A minibinder for a chromosome-partitioning ATPase

The surface this binder covered lay along the target's C-terminal helix, a neighbouring helix near the N-terminus, and the loops and strand edges beside them. It mixed nonpolar side chains with lysines, glutamates, glutamines and stretches of accessible backbone. The target was an ATPase involved in chromosome partitioning, and the binder was a helical protein of 80 residues. All structures and binding outcomes described here were computed, and none was measured.

Target sequence: MPVIAVSNPKGGAGKSTTTLLLASYLAQKGASVCILDADPNQPIHDWKTQGTSTTKLVVVGGVRESNLMEILDAQKQQFIFIDLEGTASVLVSRSIALADFVIIPVQASAVDVRQASKAIRAVRDEERVAQRSNPERRIPFKVLMTRTPAPGAPVSSVQQQLEKEISAAGIPRFKNSLAERLAFKAIFVERLSLPELHSHRVGNLEAAYENVHLVVEELIETLARLQKEETE

Starting binder: RRRSFQLLSSYLILIRIEGDKGKSKEDTKENVKKYLDLFKKDFGDDFDIDDLKKDAEENKDNLSDEFLELYKMFIEFLEK

In the starting model, the binder's first helix made most of the interface, running from target Met1 and Glu230 at one end to Tyr25 and His213 at the other. The second helix reached target Lys228 and Thr231, while the third and fourth helices and the loop between them lay near target Gly30, Ser32 and Gln78. Each mutant was made from the current lead, initially this design, and compared with it. Swaps always refer to binder positions.

The first mutant combined L7W and S9A, and predicted affinity fell sharply. In the first helix, binder Leu7 had rested against target Ala224 and Gln227, and Ser9 against target Gln78. The mutant could not be placed with confidence. Tryptophan may have been too bulky so close to the target helix, and alanine removed a hydroxyl beside a polar partner, but the two effects could not be separated.

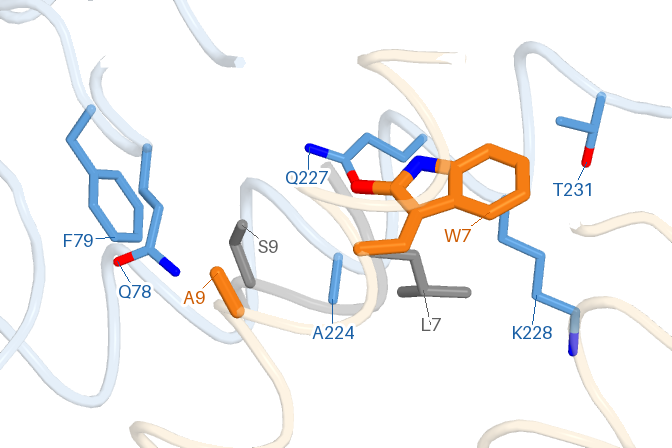
The L7W and S9A swaps near target Gln78, Ala224 and Gln227, with old side chains in gray, new ones in orange and target residues in blue. The close-ups each come from a single predicted structure, whose polar contacts are dashed; the text counts only contacts that most of the models share.

I13N together with K21R was predicted to be strongly deleterious. Binder Ile13, midway along the first helix, had occupied a nonpolar patch formed by target Leu26, Ala31, Phe79 and Ile220, while Lys21 touched target His213. No reliable complex emerged. Burying an asparagine amide among hydrocarbon side chains seemed the likelier problem, although the arginine was never tested alone.

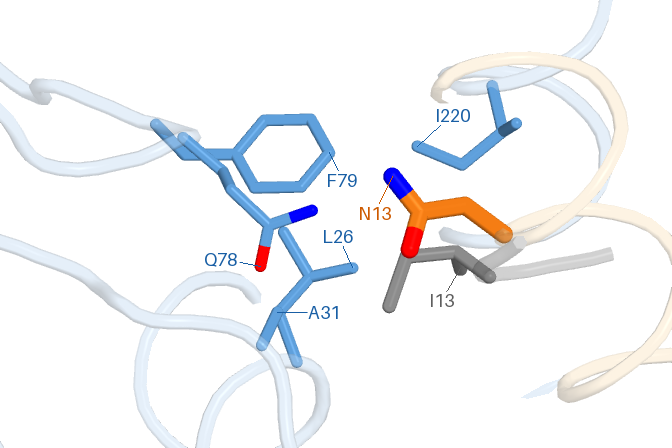
The I13N swap beside target Leu26, Ala31, Phe79 and Ile220.

N62Y left predicted affinity about where it was. Binder Asn62, in the third helix, had only grazed target Gly30, Ala31, Ser32 and Lys56. The tyrosine lay against target Ser32 and Val58, and binder Leu7 picked up target Lys228. There was evidently room for a ring, but filling it brought no clear return, and the swap was not kept.

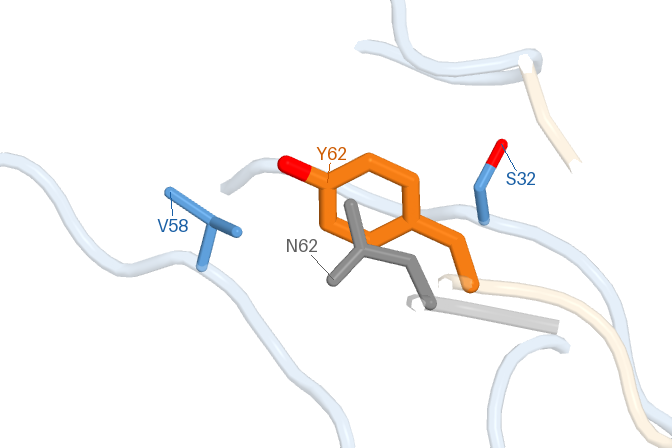
The N62Y swap with target Ser32 and Val58.

E58D was predicted to be neutral. Binder Glu58, also in the third helix, had brushed target Lys76, and the shorter aspartate kept no consistent contact. Elsewhere, binder Leu7 gained a backbone hydrogen bond to target Gln227. So marginal a contact at position 58 probably contributed little, and the glutamate stayed.

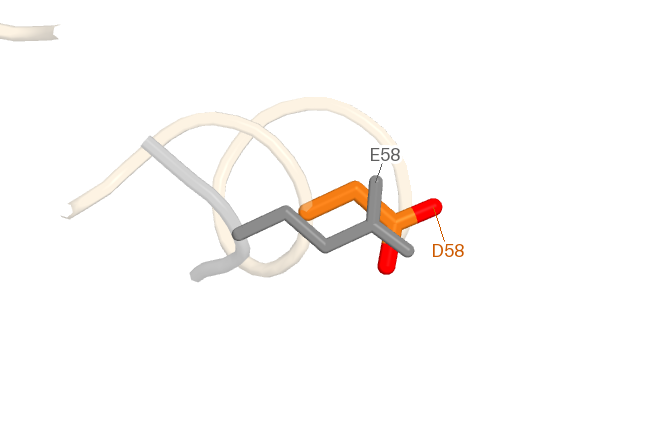
The E58D swap, with the old binder laid onto the new pose and no target residue near enough to draw.

R3L scored below the current lead. Binder Arg3, near the start of the first helix, had lain against target Glu230, and with leucine the binding pose became uncertain. A long, positively charged side chain plausibly suited this acidic, exposed end of the target helix, although no salt bridge had been seen there.

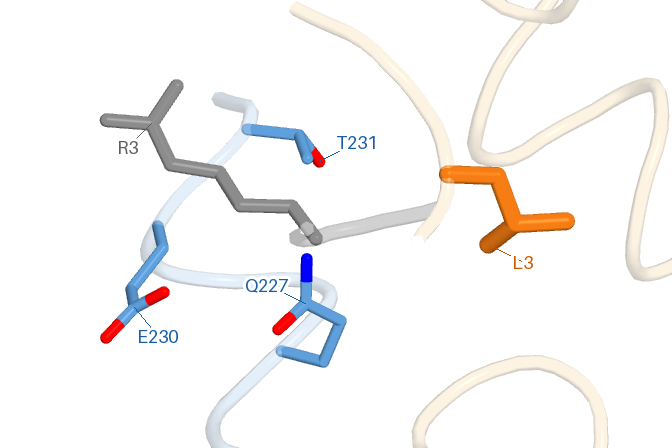
The R3L variant laid onto the earlier design's pose, near target Gln227, Glu230 and Thr231.

With R3W, predicted affinity fell steeply. Again the arginine's contact with target Glu230 gave way to a complex that could not be modelled reliably. Since both an aliphatic and an aromatic replacement did poorly, the position seemed to need arginine's charge or flexibility more than nonpolar surface.

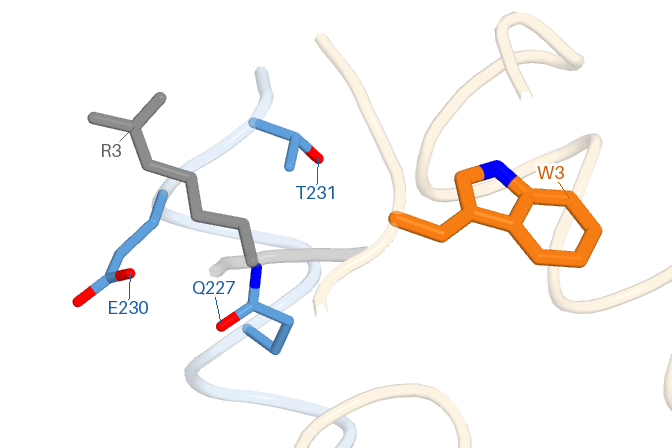
The R3W variant laid onto the earlier design's pose, near target Gln227, Glu230 and Thr231.

The pair L14I and L63I was heavily disfavored by the calculation. Binder Leu14, in the first helix, had met target Ile220 and Glu221, and Leu63, in the loop after the third helix, had met target Ala31 and Ser32. The mutant had no dependable pose. Isoleucine matches leucine in size but branches nearer the backbone, which could have spoiled the fit at either site.

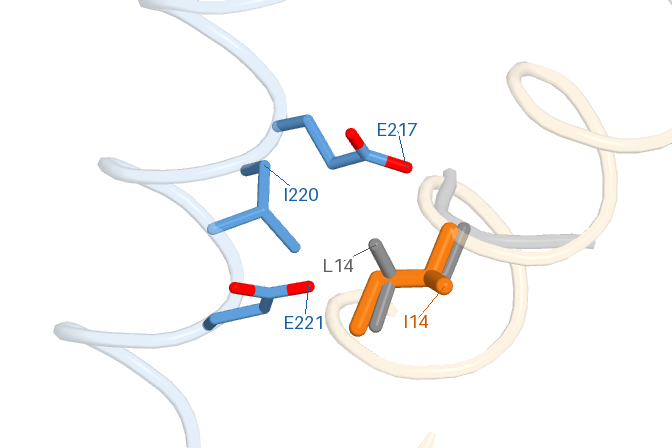
The L14I swap beside target Glu217, Ile220 and Glu221.

I13M raised predicted affinity by a large margin. Like the isoleucine, binder Met13 touched target Leu26, Ala31 and Ile220, but it exchanged Phe79 for Lys29. Around it, binder Arg2 gained contact with target Met1, Asn59 with Ser32, and Phe67 with Ala31, while binder Asp20 no longer lay against target Lys29. A flexible, unbranched side chain probably fitted the nonpolar patch better and let the whole binder settle. This mutant became the current lead.

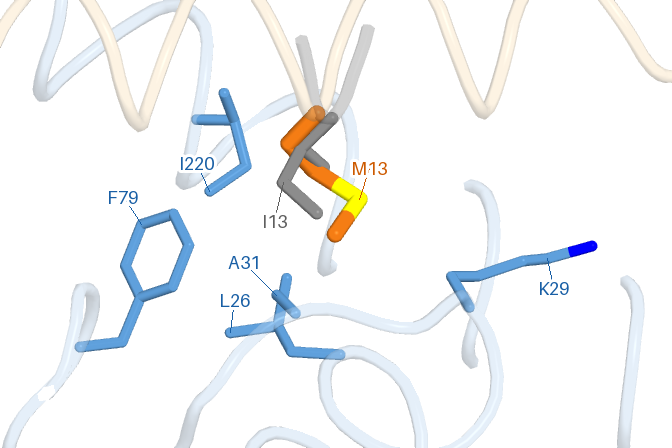
The I13M swap among target Leu26, Lys29, Ala31, Phe79 and Ile220.

F67M was predicted to be deleterious. Binder Phe67, in the fourth helix, had covered target Gly30 and Ala31, whereas methionine reached only Gly30. Binder Arg2, Phe5 and Gln6 lost their contacts with target Met1, Gln78 and Gln227, respectively. Gains by binder Met13, Phe43 and Asn62 did not compensate. A flat ring may have covered these small loop residues somewhat better, and the phenylalanine was retained.

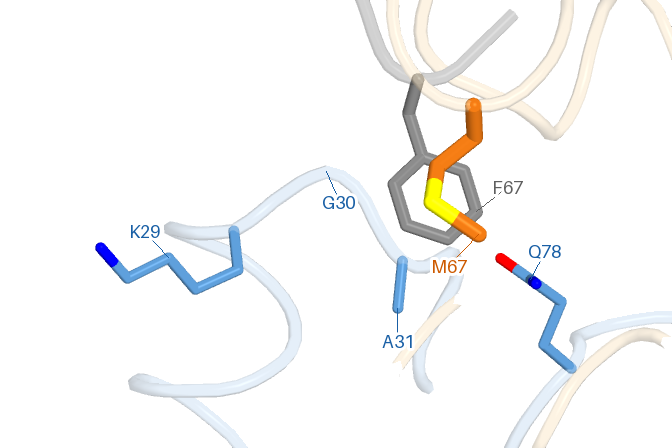
The F67M swap near target Lys29, Gly30, Ala31 and Gln78.

S10I scored level with the current lead. Binder Ser10, in the first helix, had touched target Ala224 and hydrogen-bonded to Gln227. Isoleucine gave up that bond and met target Pro2, Leu223 and Ala224. Nearby, binder Met13 gained target Phe79, Leu7 lost Ala224, and Ile17 shifted from His213 to Glu217. The added nonpolar contact apparently just balanced what was lost, and serine stayed.

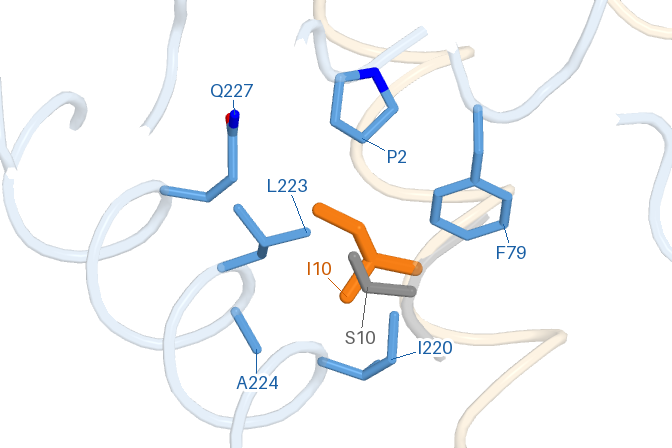
The S10I swap with target Pro2, Leu223, Ala224 and Gln227.

Combining S10I with F67M also produced no clear change in predicted affinity. Binder Ile10 met target Pro2, Leu223, Ala224 and Gln227, and Met67 again reached only target Gly30. Binder Met13 gained target Phe79 and Ser64 gained Gly30, while binder Arg2, Arg3 and Leu7 each lost contact with a partner. The contacts did not make clear why the cost of F67M alone had vanished. Neither swap was carried forward.

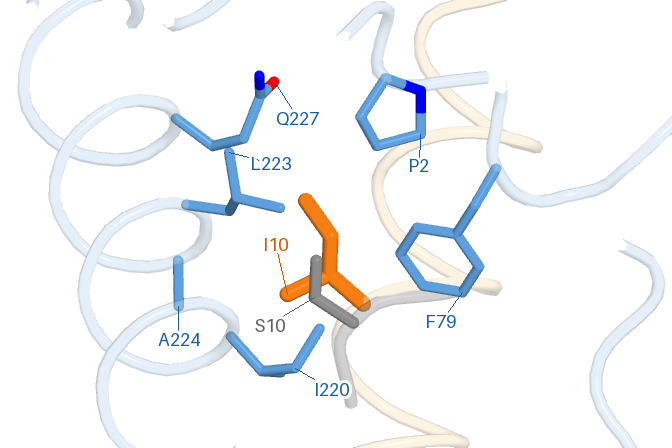
The S10I swap in the double mutant, with target Pro2, Leu223, Ala224 and Gln227.

D42T with L63Q was favored by the calculation. In the second helix, binder Asp42 had touched target Lys228, and threonine kept that contact while adding Thr231. In the loop, binder Leu63 had lain on target Ala31 and Ser32, whereas glutamine instead met Gln78 and hydrogen-bonded to it. The threonine's methyl group and the glutamine's amide were both plausible sources of the gain, but neither was tested alone. Both swaps entered the current lead.

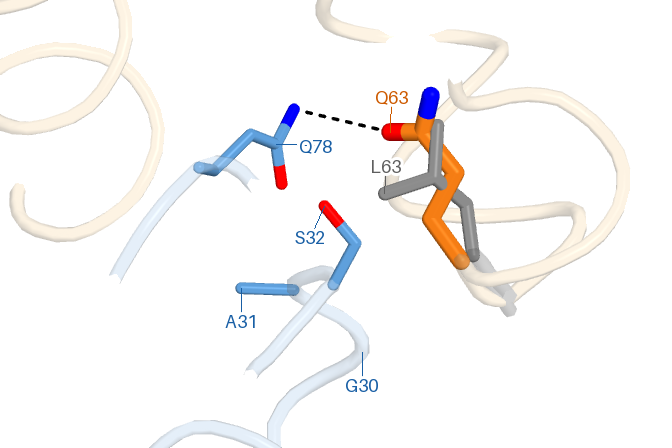
The L63Q swap near target Gly30, Ala31, Ser32 and Gln78.

S64G made no appreciable difference to predicted affinity. Binder Ser64, in the same loop, had rested on target Gly30 and formed a hydrogen bond with it, backbone to backbone. Glycine preserved only the bond, and binder Met13 gained contact with target Ala31. The main chain seemed to do the useful work here, and the swap was not kept.

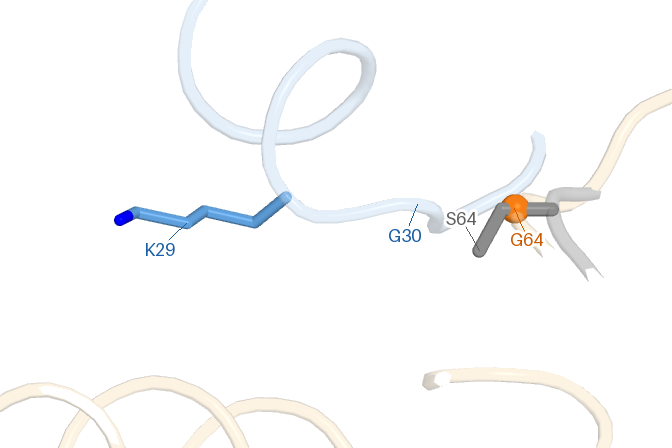
The S64G swap beside target Lys29 and Gly30.

Y11F scored far below the current lead. Binder Tyr11, in the first helix, had rested against target Ala224, and without its hydroxyl no trustworthy pose was found. That contact alone did not explain so large a drop. The tyrosine had hydrogen-bonded to target Lys228 in the starting design, which hinted at a role for the hydroxyl, but that bond was not seen in the current lead.

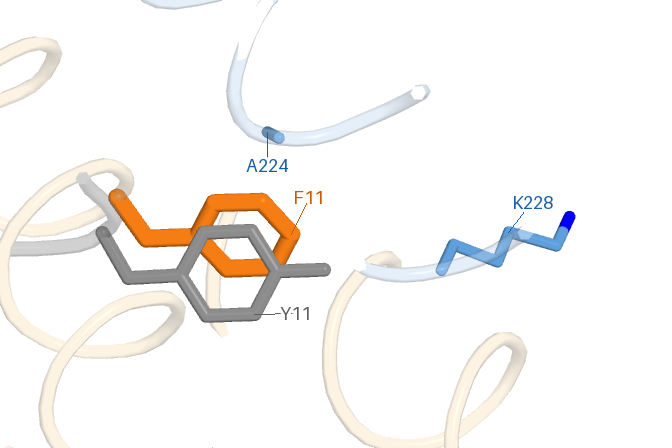
The Y11F swap near target Ala224 and Lys228.

S10K was predicted to be highly deleterious. Binder Ser10 had still been touching target Ala224 and hydrogen-bonding to Gln227, and the lysine variant could not be positioned with confidence. Because isoleucine had been tolerated, bulk alone was an unlikely cause. More probably, a long, charged side chain was unwelcome in the largely nonpolar space beside target Pro2 and Leu223.

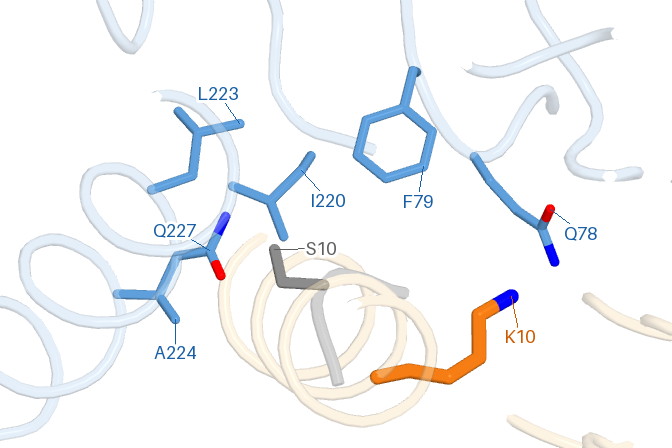
The S10K variant laid onto the earlier design's pose, near target Phe79, Ile220, Leu223, Ala224 and Gln227.

With N62Q, predicted affinity rose. Binder Asn62 had by now been resting against target Ser32. Glutamine kept this contact and added hydrogen bonds to the backbone of target Val33 and Lys56. One extra methylene apparently brought the amide within reach of main-chain groups that the tyrosine, for all its size, had not bonded to. This mutant became the current lead.

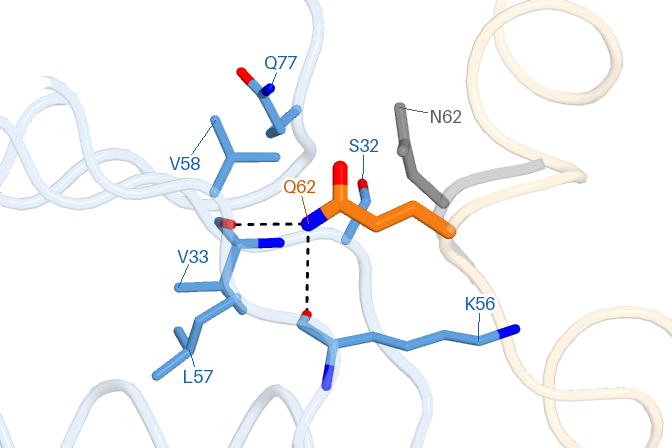
The N62Q swap with target Ser32, Val33 and Lys56.

Q6N paired with S9N was disfavored by the calculation. In the first helix, binder Asn6 reproduced the glutamine's hydrogen bond to the backbone of target Met1 and its contacts with Met1, Pro2 and Gln227. Binder Asn9 kept the serine's hydrogen bond to target Gln78 but lost contact with Phe79, and binder Phe5 came away from target Gln78. The fit seemed to loosen even though the hydrogen bonds survived, but which swap was responsible remained open.

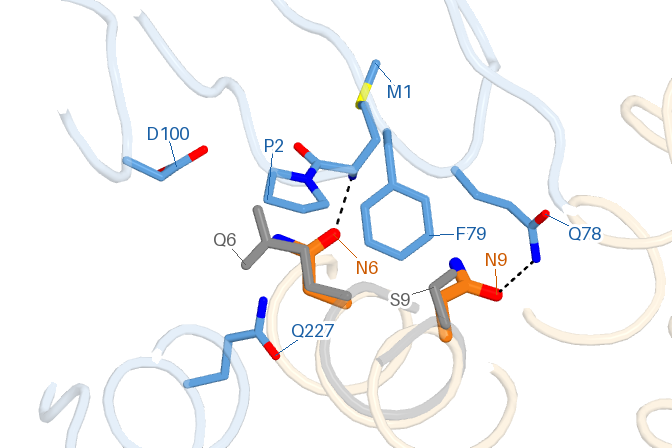
The Q6N and S9N swaps near target Met1, Pro2, Gln78, Phe79 and Gln227.

L38E together with F67M was predicted to be neutral. Binder Leu38, in the second helix, had made no lasting contact, whereas glutamate formed a salt bridge with target Lys228. Binder Met67 kept target Gly30 and Ala31 but lost the phenylalanine's contact with Gln78, and binder Tyr11 lost target Ala224. The salt bridge may have offset these losses, though its own worth was not isolated. Neither swap was kept.

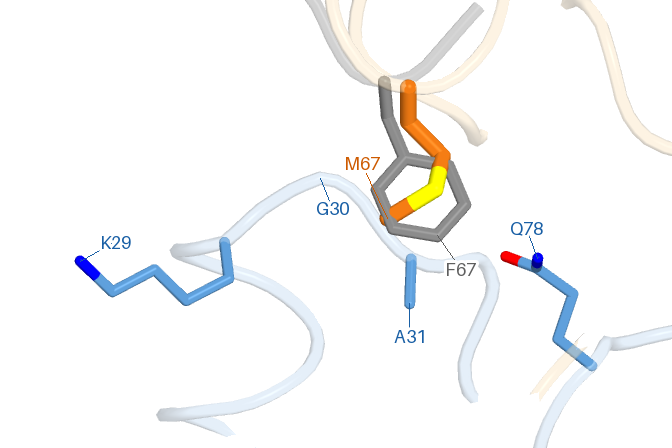
The F67M swap in the double mutant, near target Gly30, Ala31 and Gln78.

The best design overall carried I13M, D42T, N62Q and L63Q. It scored far above the starting binder, and its interface was modelled with confidence.

Final binder: RRRSFQLLSSYLMLIRIEGDKGKSKEDTKENVKKYLDLFKKTFGDDFDIDDLKKDAEENKDQQSDEFLELYKMFIEFLEK

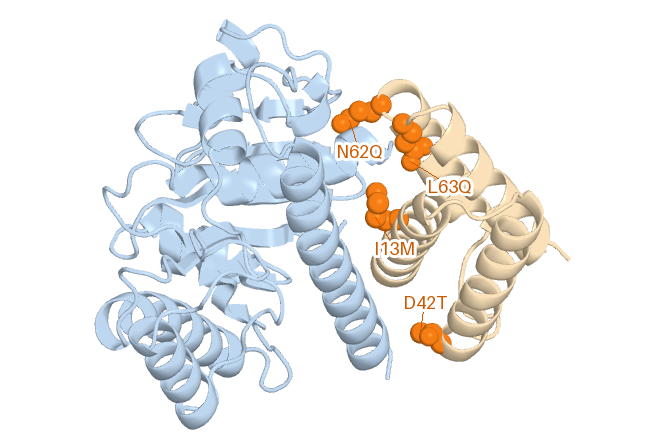
The whole final complex, with the target in pale blue, the binder in pale orange and side chains that differ from the start as orange spheres.

Against this target, the predictions favored a helix that laid nonpolar side chains along target Leu26, Ile220 and Ala224. Methionine at binder position 13 was the clearest gain, flanked by Leu7, Leu14 and Ile17, and tyrosine was strongly preferred to phenylalanine at 11. Position 10 accepted serine or isoleucine. At the helix's N-terminal end, the calculation preferred Arg3 beside target Glu230, and the combination of Gln6 and Ser9 against target Met1, Gln78 and Phe79.

Outside that helix, the predictions favored neutral polar side chains with the reach to find a partner: glutamine at 62 for the backbone of target Val33 and Lys56, and, as a pair, glutamine at 63 for target Gln78 and threonine at 42 for target Lys228 and Thr231. Phenylalanine was the safer choice at 67, over target Gly30 and Ala31, while positions 58 and 64 tolerated shorter residues. The predictions argued against lysine at 10, nonpolar replacements at 3 and removing the hydroxyl at 11. On the weaker evidence of paired swaps, they also discouraged a bulky ring at 7, a polar residue at 13 and isoleucine at 14 or 63.